The target is the gas vesicle synthesis protein GvpLGvpF from the Chlorobium/Pelodictyon group, or a domain of it: MPLLIHALILRPEALGGLSSALQHIGDVTGAGPLELVAVKDAGAVAVPLEKVPSPPSQEELLRYADAVEQLAALATILPMRFGSTAASPEELLRMLSANRDPILAALERVEGRVEYSLRILAPGDDGAHPRDLEGSVPDALSGGGIQREYLRRKYQAHRQAEQLSREATELREELKLKLSALDPSMQFVLSDASAFLVDLSILIRRPAAAGLGPVFDLFGKEHPERPLMVTGPWPPYTFSSLTIQ

The starting design is a 68-residue minibinder: MKKKEIKGTYISSMSNSEALEVLKESGDDAPTPEEIIEKIREAAKEGDAELLGALIVLLHLVIFYINN

Modelled complex:
């Protein structure tokens, strides 16, 4: 029976009442029967599932995520992206055994830490984006004024994109500078997703997270035209990378 | 009376369960990141803080669990 893996978990043998907690989480979230496959000091929490939806429905995604978040409240975990599977419990055990040391190193890197996501929306674009202008060039024989206007719009769009890129860099570096003062071990991951002007994930020690609110509030006052959207605390999704044999 | 556009820092404490209920009640279903982002822009302009919070939770989950 294939298994849908939800999370890797640190020292499951040290957690009292884990079997009962897994049953409870599976029931209340609707994720199904959560099962543990363990080696020394590490394990995987998974659900038997014949077929994995691809893509999952919104409801399936939220159930999966809810179960992962409740596991994170109980233990140090590495959350798994939806669709992480093993063909059998035996295959999952082999994977854990073969990769125990890198799994433990990754679990230790995130232990005692939480993730926050920091996003700033790019300004609205009414179709003046340089890519939107590339597909149509008026015939030069039909009118020189139209051709000159097209080229002027294209140049202005490039200038605006360069200005936004510079602003994005400055905002990211300001955030990193101010946030690093809270936790010398803070980790950052930047996403270059074009939908956001800034898309920054942070991993911060749990005790240091109390200082985030004042930093975010001051940033918002200094940059009122660039709303900072903050979510968290999250399980360490962005910081759970592994190299698996 | 016009709704006030959301400005400054926005911090969501909405749970996954709360977000799901808001999204079911509003009738919004935006499974792709691009569709969710456009709805976020609209909710922010309209000052709909509850929908904005739910959409941000959904976006976060879609990006982390499905999209790489």
């Amino acid at each position: 029976m294939p298994l849908l893996i939800h999370a890797l978990i640190l020292r499951p043998e040290a957690l009292g009442g884990l079997s009962s907690a897994l049953q409870h989480i599976g029931d209340v979230t609707g994720a199904g029967p959560l099962e543990l496959v363990a080696v020394k000091d590490a394990g995987a929490v998974a659900v038997p599932l014949e077929k994995v939806p691809s893509p999952p429905s919104q409801e399936e995604l939220l159930r999966y995520a809810d179960a992962v978040e409740q596991l994170a409240a109980l233990a140090t975990i590495l959350p798994m992206r939806f669709g992480s599977t093993a063909a059998s419990p035996e295959e999952l055990l082999r994977m854990l055994s073969a990769n125990r040391d890198p799994i433990l190193a990754a679990l230790e890197r995130v232990e005692g830490r939480v993730e926050y996501s920091l996003r700033i929306l790019a300004p609205g674009d009414d179709g003046a984006h340089p890519r939107d202008l590339e597909g149509s060039v008026p015939d030069a024989l039909s009118g020189g004024g139209i051709q000159r206007e097209y080229l002027r719009r294209k140049y202005q769009a490039h200038r605006q994109a360069e200005q936004l890129s510079r602003e994005a860099t400055e905002l990211r570096e300001e955030l990193k500078l101010k946030l690093s003062a809270l936790d010398p071990s803070m980790q950052f991951v930047l996403s270059d997703a074009s939908a956001f002007l800034v898309d920054l994930s942070i991993l911060i020690r749990r005790p240091a997270a109390a200082g985030l609110g004042p930093v975010f509030d001051l940033f918002g006052k200094e940059h009122p035209e660039r709303p900072l959207m903050v979510t968290g605390p999250w399980p360490p999704y962005t910081f759970s990378s592994l190299t698996i044999q | 009376m016009k709704k006030k556009e959301i400005k400054g820092t926005y911090i969501s404490s909405m749970s996954n369960s709360e977000a799901l209920e808001v999204l079911k009640e509003s009738g919004d279903d935006a499974p792709t990141p691009e569709e969710i982002i456009e709805k976020i822009r609209e909710a922010a302009k309209e000052g709909d803080a509850e929908l904005l919070g739910a959409l941000i939770v959904l976006l976060h989950l879609v990006i982390f669990y499905i999209n790489n």

The binder's short strand, residues 10 to 12, pairs with the target strand at L228 and V230. Its first helix meets target L62 and E69, and its second lies against target L121 and F196. Its third helix spans a largely hydrophobic target surface that includes L61, F82, W234 and Y237. All structures here are modelled, and every effect on binding is judged from a computed interface rather than measured.

Each mutant is built on, and compared with, the parent sequence, meaning the best binder so far.

What does G8M do in the loop before the binder's strand?

Prediction: Modelled binding is essentially unchanged, and the parent sequence stays. Glycine's backbone hydrogen bond to target L228 disappears, and methionine only brushes target P227 and L228, suggesting that this bond is dispensable.

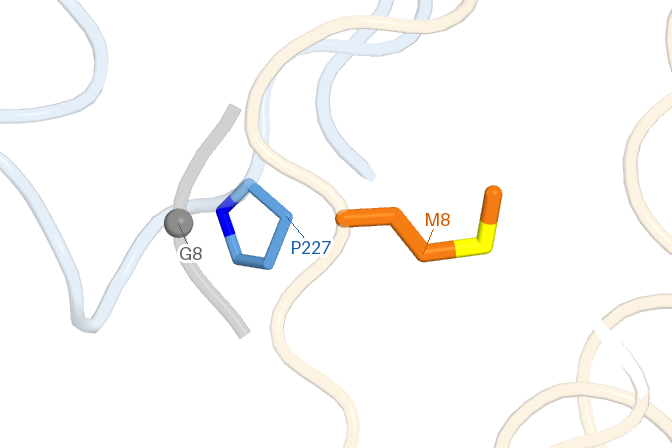
G8M near target P227, with the old residue in gray (overlaid on the new pose), the new one in orange and the target in blue. Only one of the repeated predictions is pictured each time, with dashes for its possible hydrogen bonds; the discussion ignores those that don't recur across predictions.

How does Y10F+L20A fare, in the strand and first helix?

Prediction: It outperforms by a wide margin in silico and becomes the parent sequence. F10 keeps the backbone pairing with target L228 and V230, and A20 still touches target L62. Elsewhere, binder H60 gains a hydrogen bond to target R119. The local contacts do not explain so large a gain, and neither substitution is isolated.

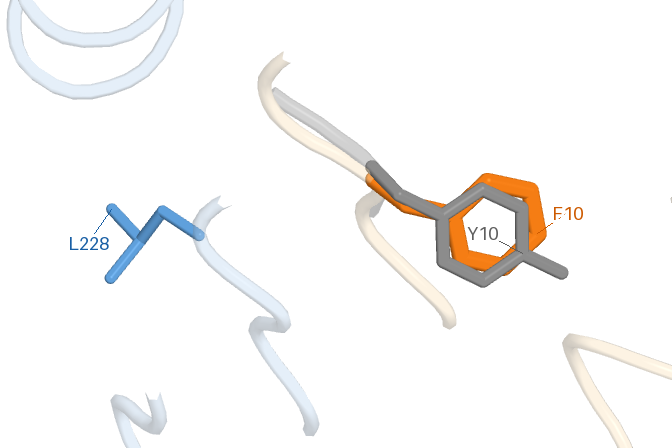
Y10F beside target L228.

What about N16R+D29L, in the first helix and the following loop?

Prediction: Computed binding is weaker. Arginine trades asparagine's hydrogen bonds to target A65 and E69 for salt bridges with target D66 and E69. Binder residue 29, formerly grazing target Q58, now rests on target P55. Arginine's bulk may offset its favorable charge, though either substitution could be responsible.

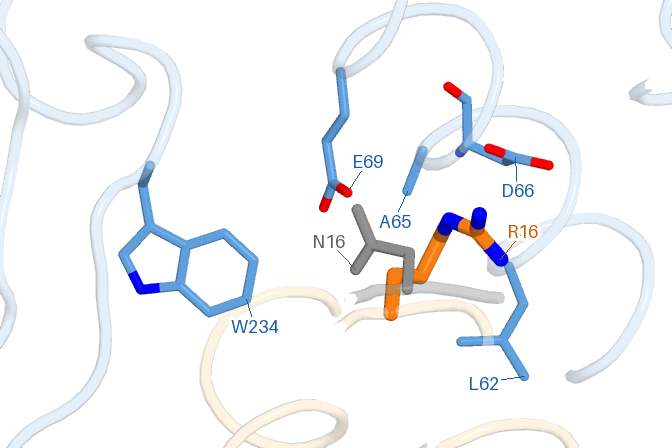
N16R among target L62, A65, D66 and E69.

What happens with L61F in the third helix?

Prediction: The mutant underperforms badly in silico. Phenylalanine keeps leucine's contacts with target A65, W234 and Y237 but loses target L61 and L62. Neighboring binder H60 also loses its hydrogen bonds to target E115 and R119, so the larger ring probably disturbs the helix's fit.

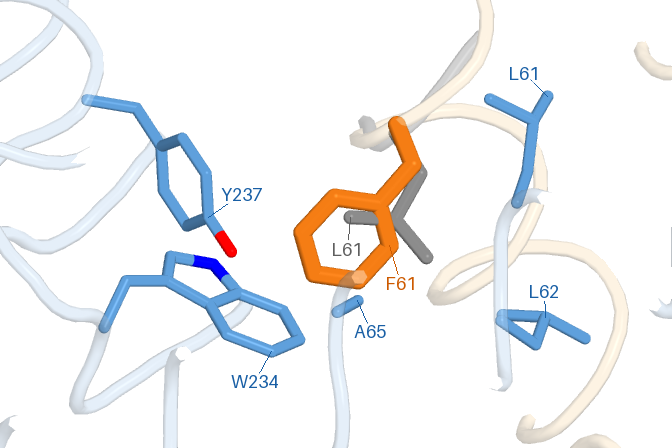
Binder L61F amid target L61, L62, A65, W234 and Y237.

How does I63D+Y65F affect the same helix?

Prediction: It comes out about level in silico and is not kept. Aspartate swaps a hydrophobic contact with target F196 for a salt bridge to target R119. The ring at binder position 65 leaves target P56 and F82 and meets target Y64, A65, M80 and Y237. Gains and losses may cancel.

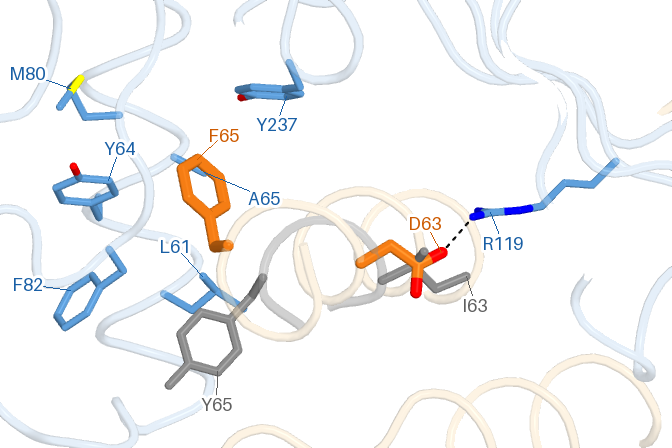
I63D+Y65F with target R119, L61, Y64, M80 and Y237.

What does A20M do in the first helix?

Prediction: Modelled binding weakens. Methionine touches target L62, as alanine does, and the binder's N-terminal region even gains polar contacts. The contacts leave the decline unexplained.

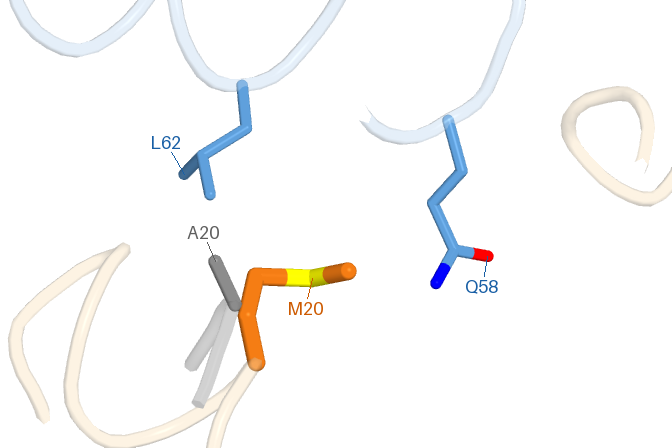
A20M near target Q58 and L62.

How does N16S+D28I compare?

Prediction: Binding is predicted to be stronger, making this the parent sequence. The smaller serine preserves hydrogen bonding to target E69 and contact with target A65 and D66. In the loop, where D28 scarcely reached target Q58, binder I28 and A30 now hydrogen-bond to it through their backbones. Either substitution, or both, may contribute.

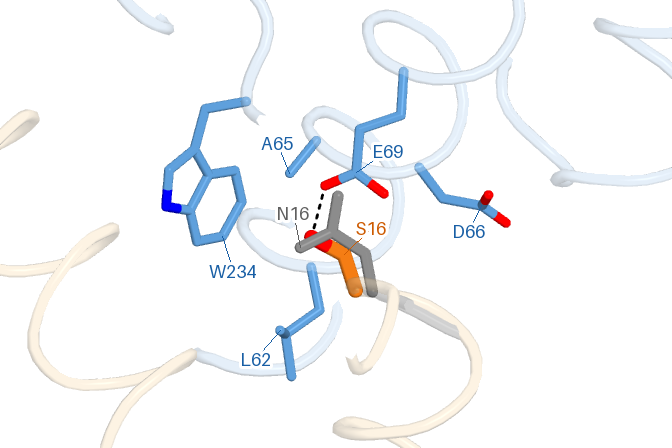
N16S beside target A65, D66 and E69.

What comes of two loop glutamates, G8E+I28E?

Prediction: Computed binding holds steady, and the parent sequence stays. Binder position 8 remains peripheral, and E28, like I28, bonds to target Q58 through its backbone. Isoleucine's side chain therefore seems unnecessary there.

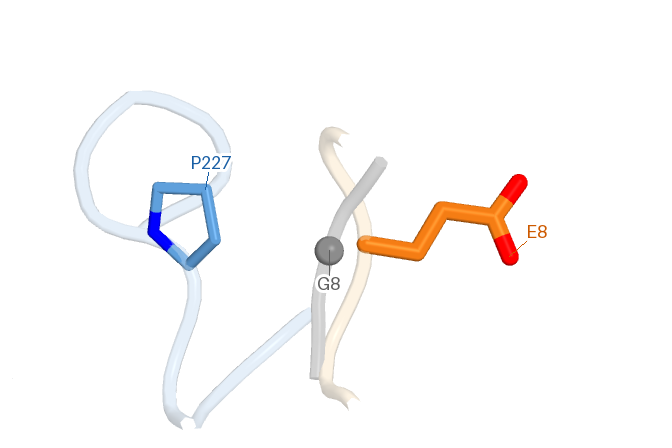
G8E next to target P227.

What about S15Y+S17Q, where the first helix begins?

Prediction: The mutant roughly ties in silico and is set aside. Before and after, binder positions 15 and 17 only skim target E69 and D66, respectively, so the larger side chains apparently find little to grip.

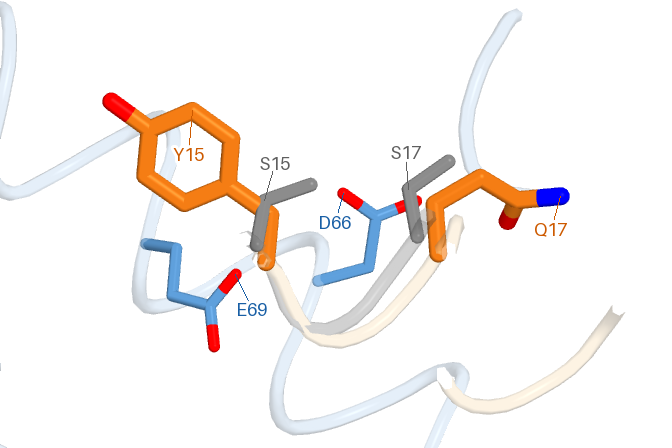
S15Y+S17Q near target D66 and E69.

How does S13T+Y65F fare?

Prediction: Modelled binding is much the same, so neither substitution is kept. Just past the binder's strand, threonine loses serine's hydrogen bond to target G232. F65 gives up target P56 and R81 but retains target F82 and gains target L61, which may compensate.

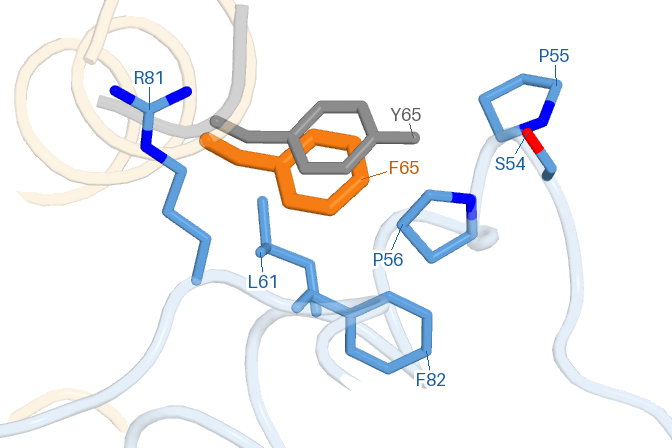
Y65F among target P56, L61, R81 and F82.

What does T9S+F10V do at the start of the strand?

Prediction: It performs on par in silico, leaving the parent sequence in place. Binder residue 9 shifts its hydrogen bond from the backbone of target F216 to that of L228. Valine, a good strand former, maintains the pairing with target L228 and V230, which evidently needs no aromatic ring.

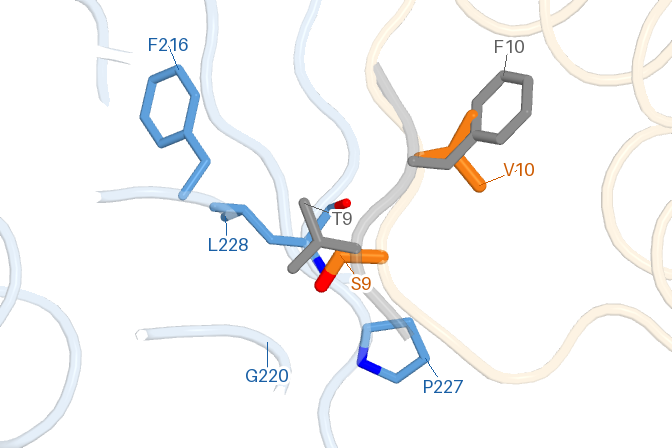
T9S+F10V with target F216, G220, P227 and L228.

What happens when A20L restores the starting leucine?

Prediction: The mutant outperforms in silico and becomes the parent sequence. Alanine reaches only target L62, whereas leucine also meets target E59 and R63. Since methionine underperforms here, branched shape seems to matter more than size. The result also hints that Y10F drives the earlier paired gain, although the background differs.

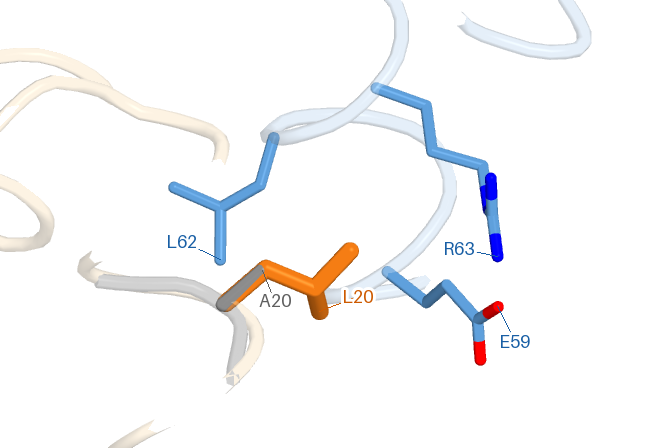
A20L against target E59, L62 and R63.

How does S12Q+H60D, in the strand and third helix, compare?

Prediction: Computed binding is far weaker. Q12 keeps the backbone bond to target V230 but loses the one to G232. D60 forms a salt bridge with target R119 but forfeits histidine's contacts with target E115 and S117. Shortened strand pairing or an acid near target E115 could each be costly.

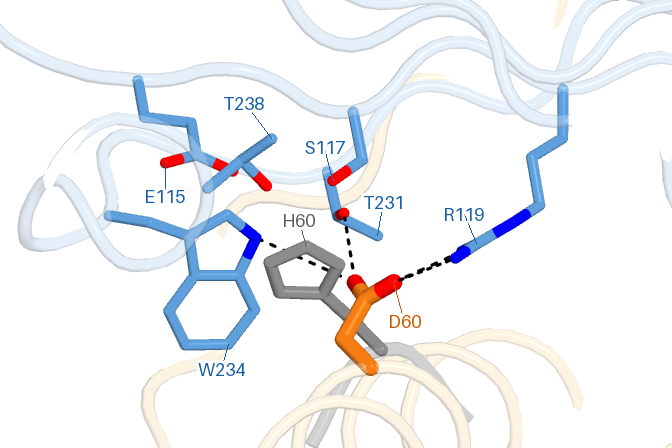
H60D among target E115, S117, R119, T231 and W234.

What about S16E+N68S, in the first helix and at the C-terminus?

Prediction: It underperforms by a large margin in silico. Glutamate replaces serine's hydrogen bonds to target E69 with a negative charge close to target D66 and E69. S68 loses asparagine's hold on target R81. Repulsion is a plausible cause, though the two effects are not separated.

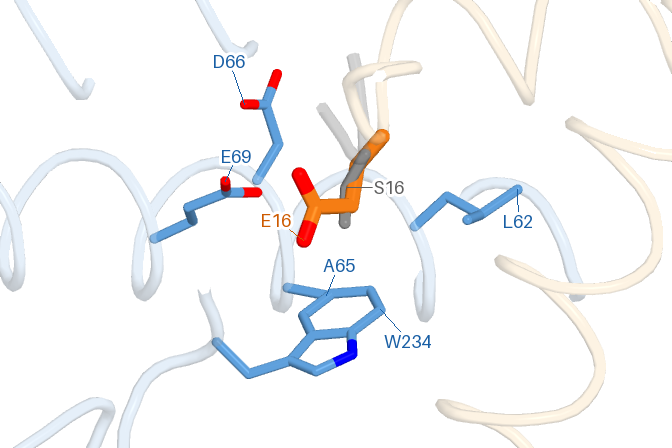
S16E beside target A65, D66 and E69.

What does Y65F do alone?

Prediction: Binding is expected to be weaker. Without its hydroxyl, the ring moves from target P55 and P56 toward target L61, Y64 and Y237, and the residue's backbone hydrogen bond to target R81 is lost. Both paired mutants containing Y65F are neutral, so the cost may depend on the surrounding sequence.

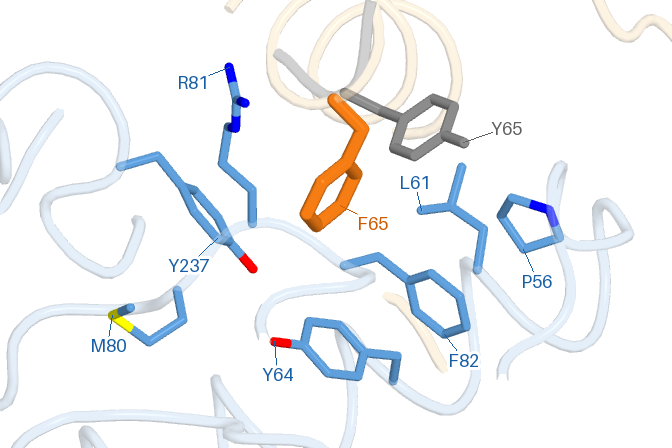
Y65F amid target P56, L61, Y64, R81, F82 and Y237.

How does A30L+I63D fare?

Prediction: This mutant underperforms in silico. In the loop, leucine lies against target Q58 and L61 but lacks alanine's backbone bond to Q58. Aspartate again exchanges target F196 for R119. I63D appears in a neutral pair earlier, which casts some suspicion on A30L without isolating it.

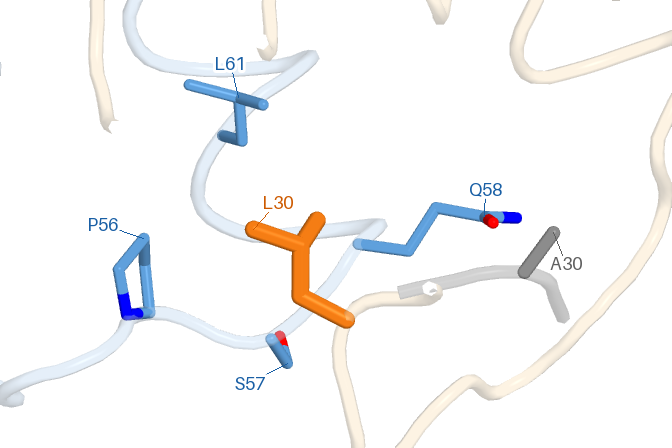
A30L near target P56, Q58 and L61, with the old binder overlaid on the new pose.

What happens when S16G removes a side chain?

Prediction: Modelled binding is weaker. Glycine keeps the backbone bond to target E69 but loses serine's side-chain bond to it, along with contacts to target L62, A65 and D66. Its flexibility may also loosen the first helix.

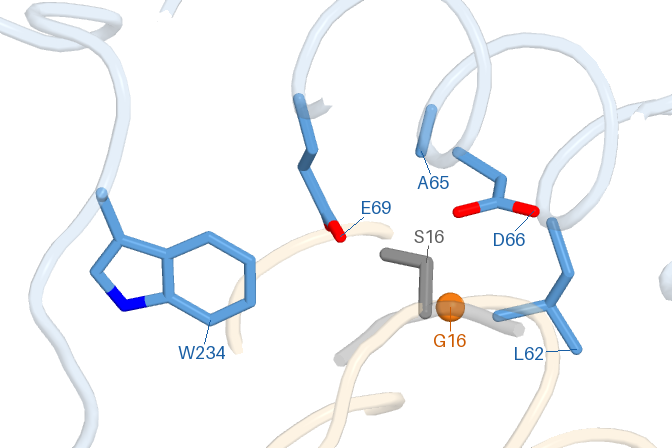
S16G facing target L62, A65, D66 and E69.

The best design overall is the A20L mutant, which differs from the start by Y10F+N16S+D28I. It far outperforms the start in silico and has a confidently predicted interface.

Its sequence is: MKKKEIKGTFISSMSSSEALEVLKESGIDAPTPEEIIEKIREAAKEGDAELLGALIVLLHLVIFYINN

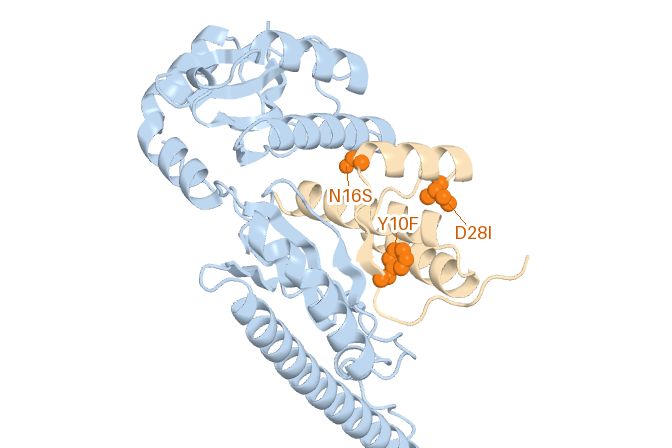
The final complex, with the target in pale blue, the binder in pale orange and the side chains that differ from the start as orange spheres.

What does this target want from a binder?

The predictions favor a strand at binder positions 10 to 12 that pairs with the backbone of target L228, V230 and G232, with phenylalanine or valine at 10. In the third helix, they favor leucine at 61 against target W234 and Y237, and tyrosine at 65, at least in the best design. Histidine at 60, bonded to target E115 and R119, also seems worth keeping. The first helix does best with a small hydrogen-bonding serine at 16 and leucine at 20.

They disfavor phenylalanine at binder position 61, methionine at 20 and glycine at 16. Paired mutants also caution against long charged residues at 16, glutamine at 12, leucine at 30, aspartate at 60 and serine at 68. Binder positions 8, 15, 17 and 28 appear tolerant, and a new salt bridge is no guarantee of stronger predicted binding.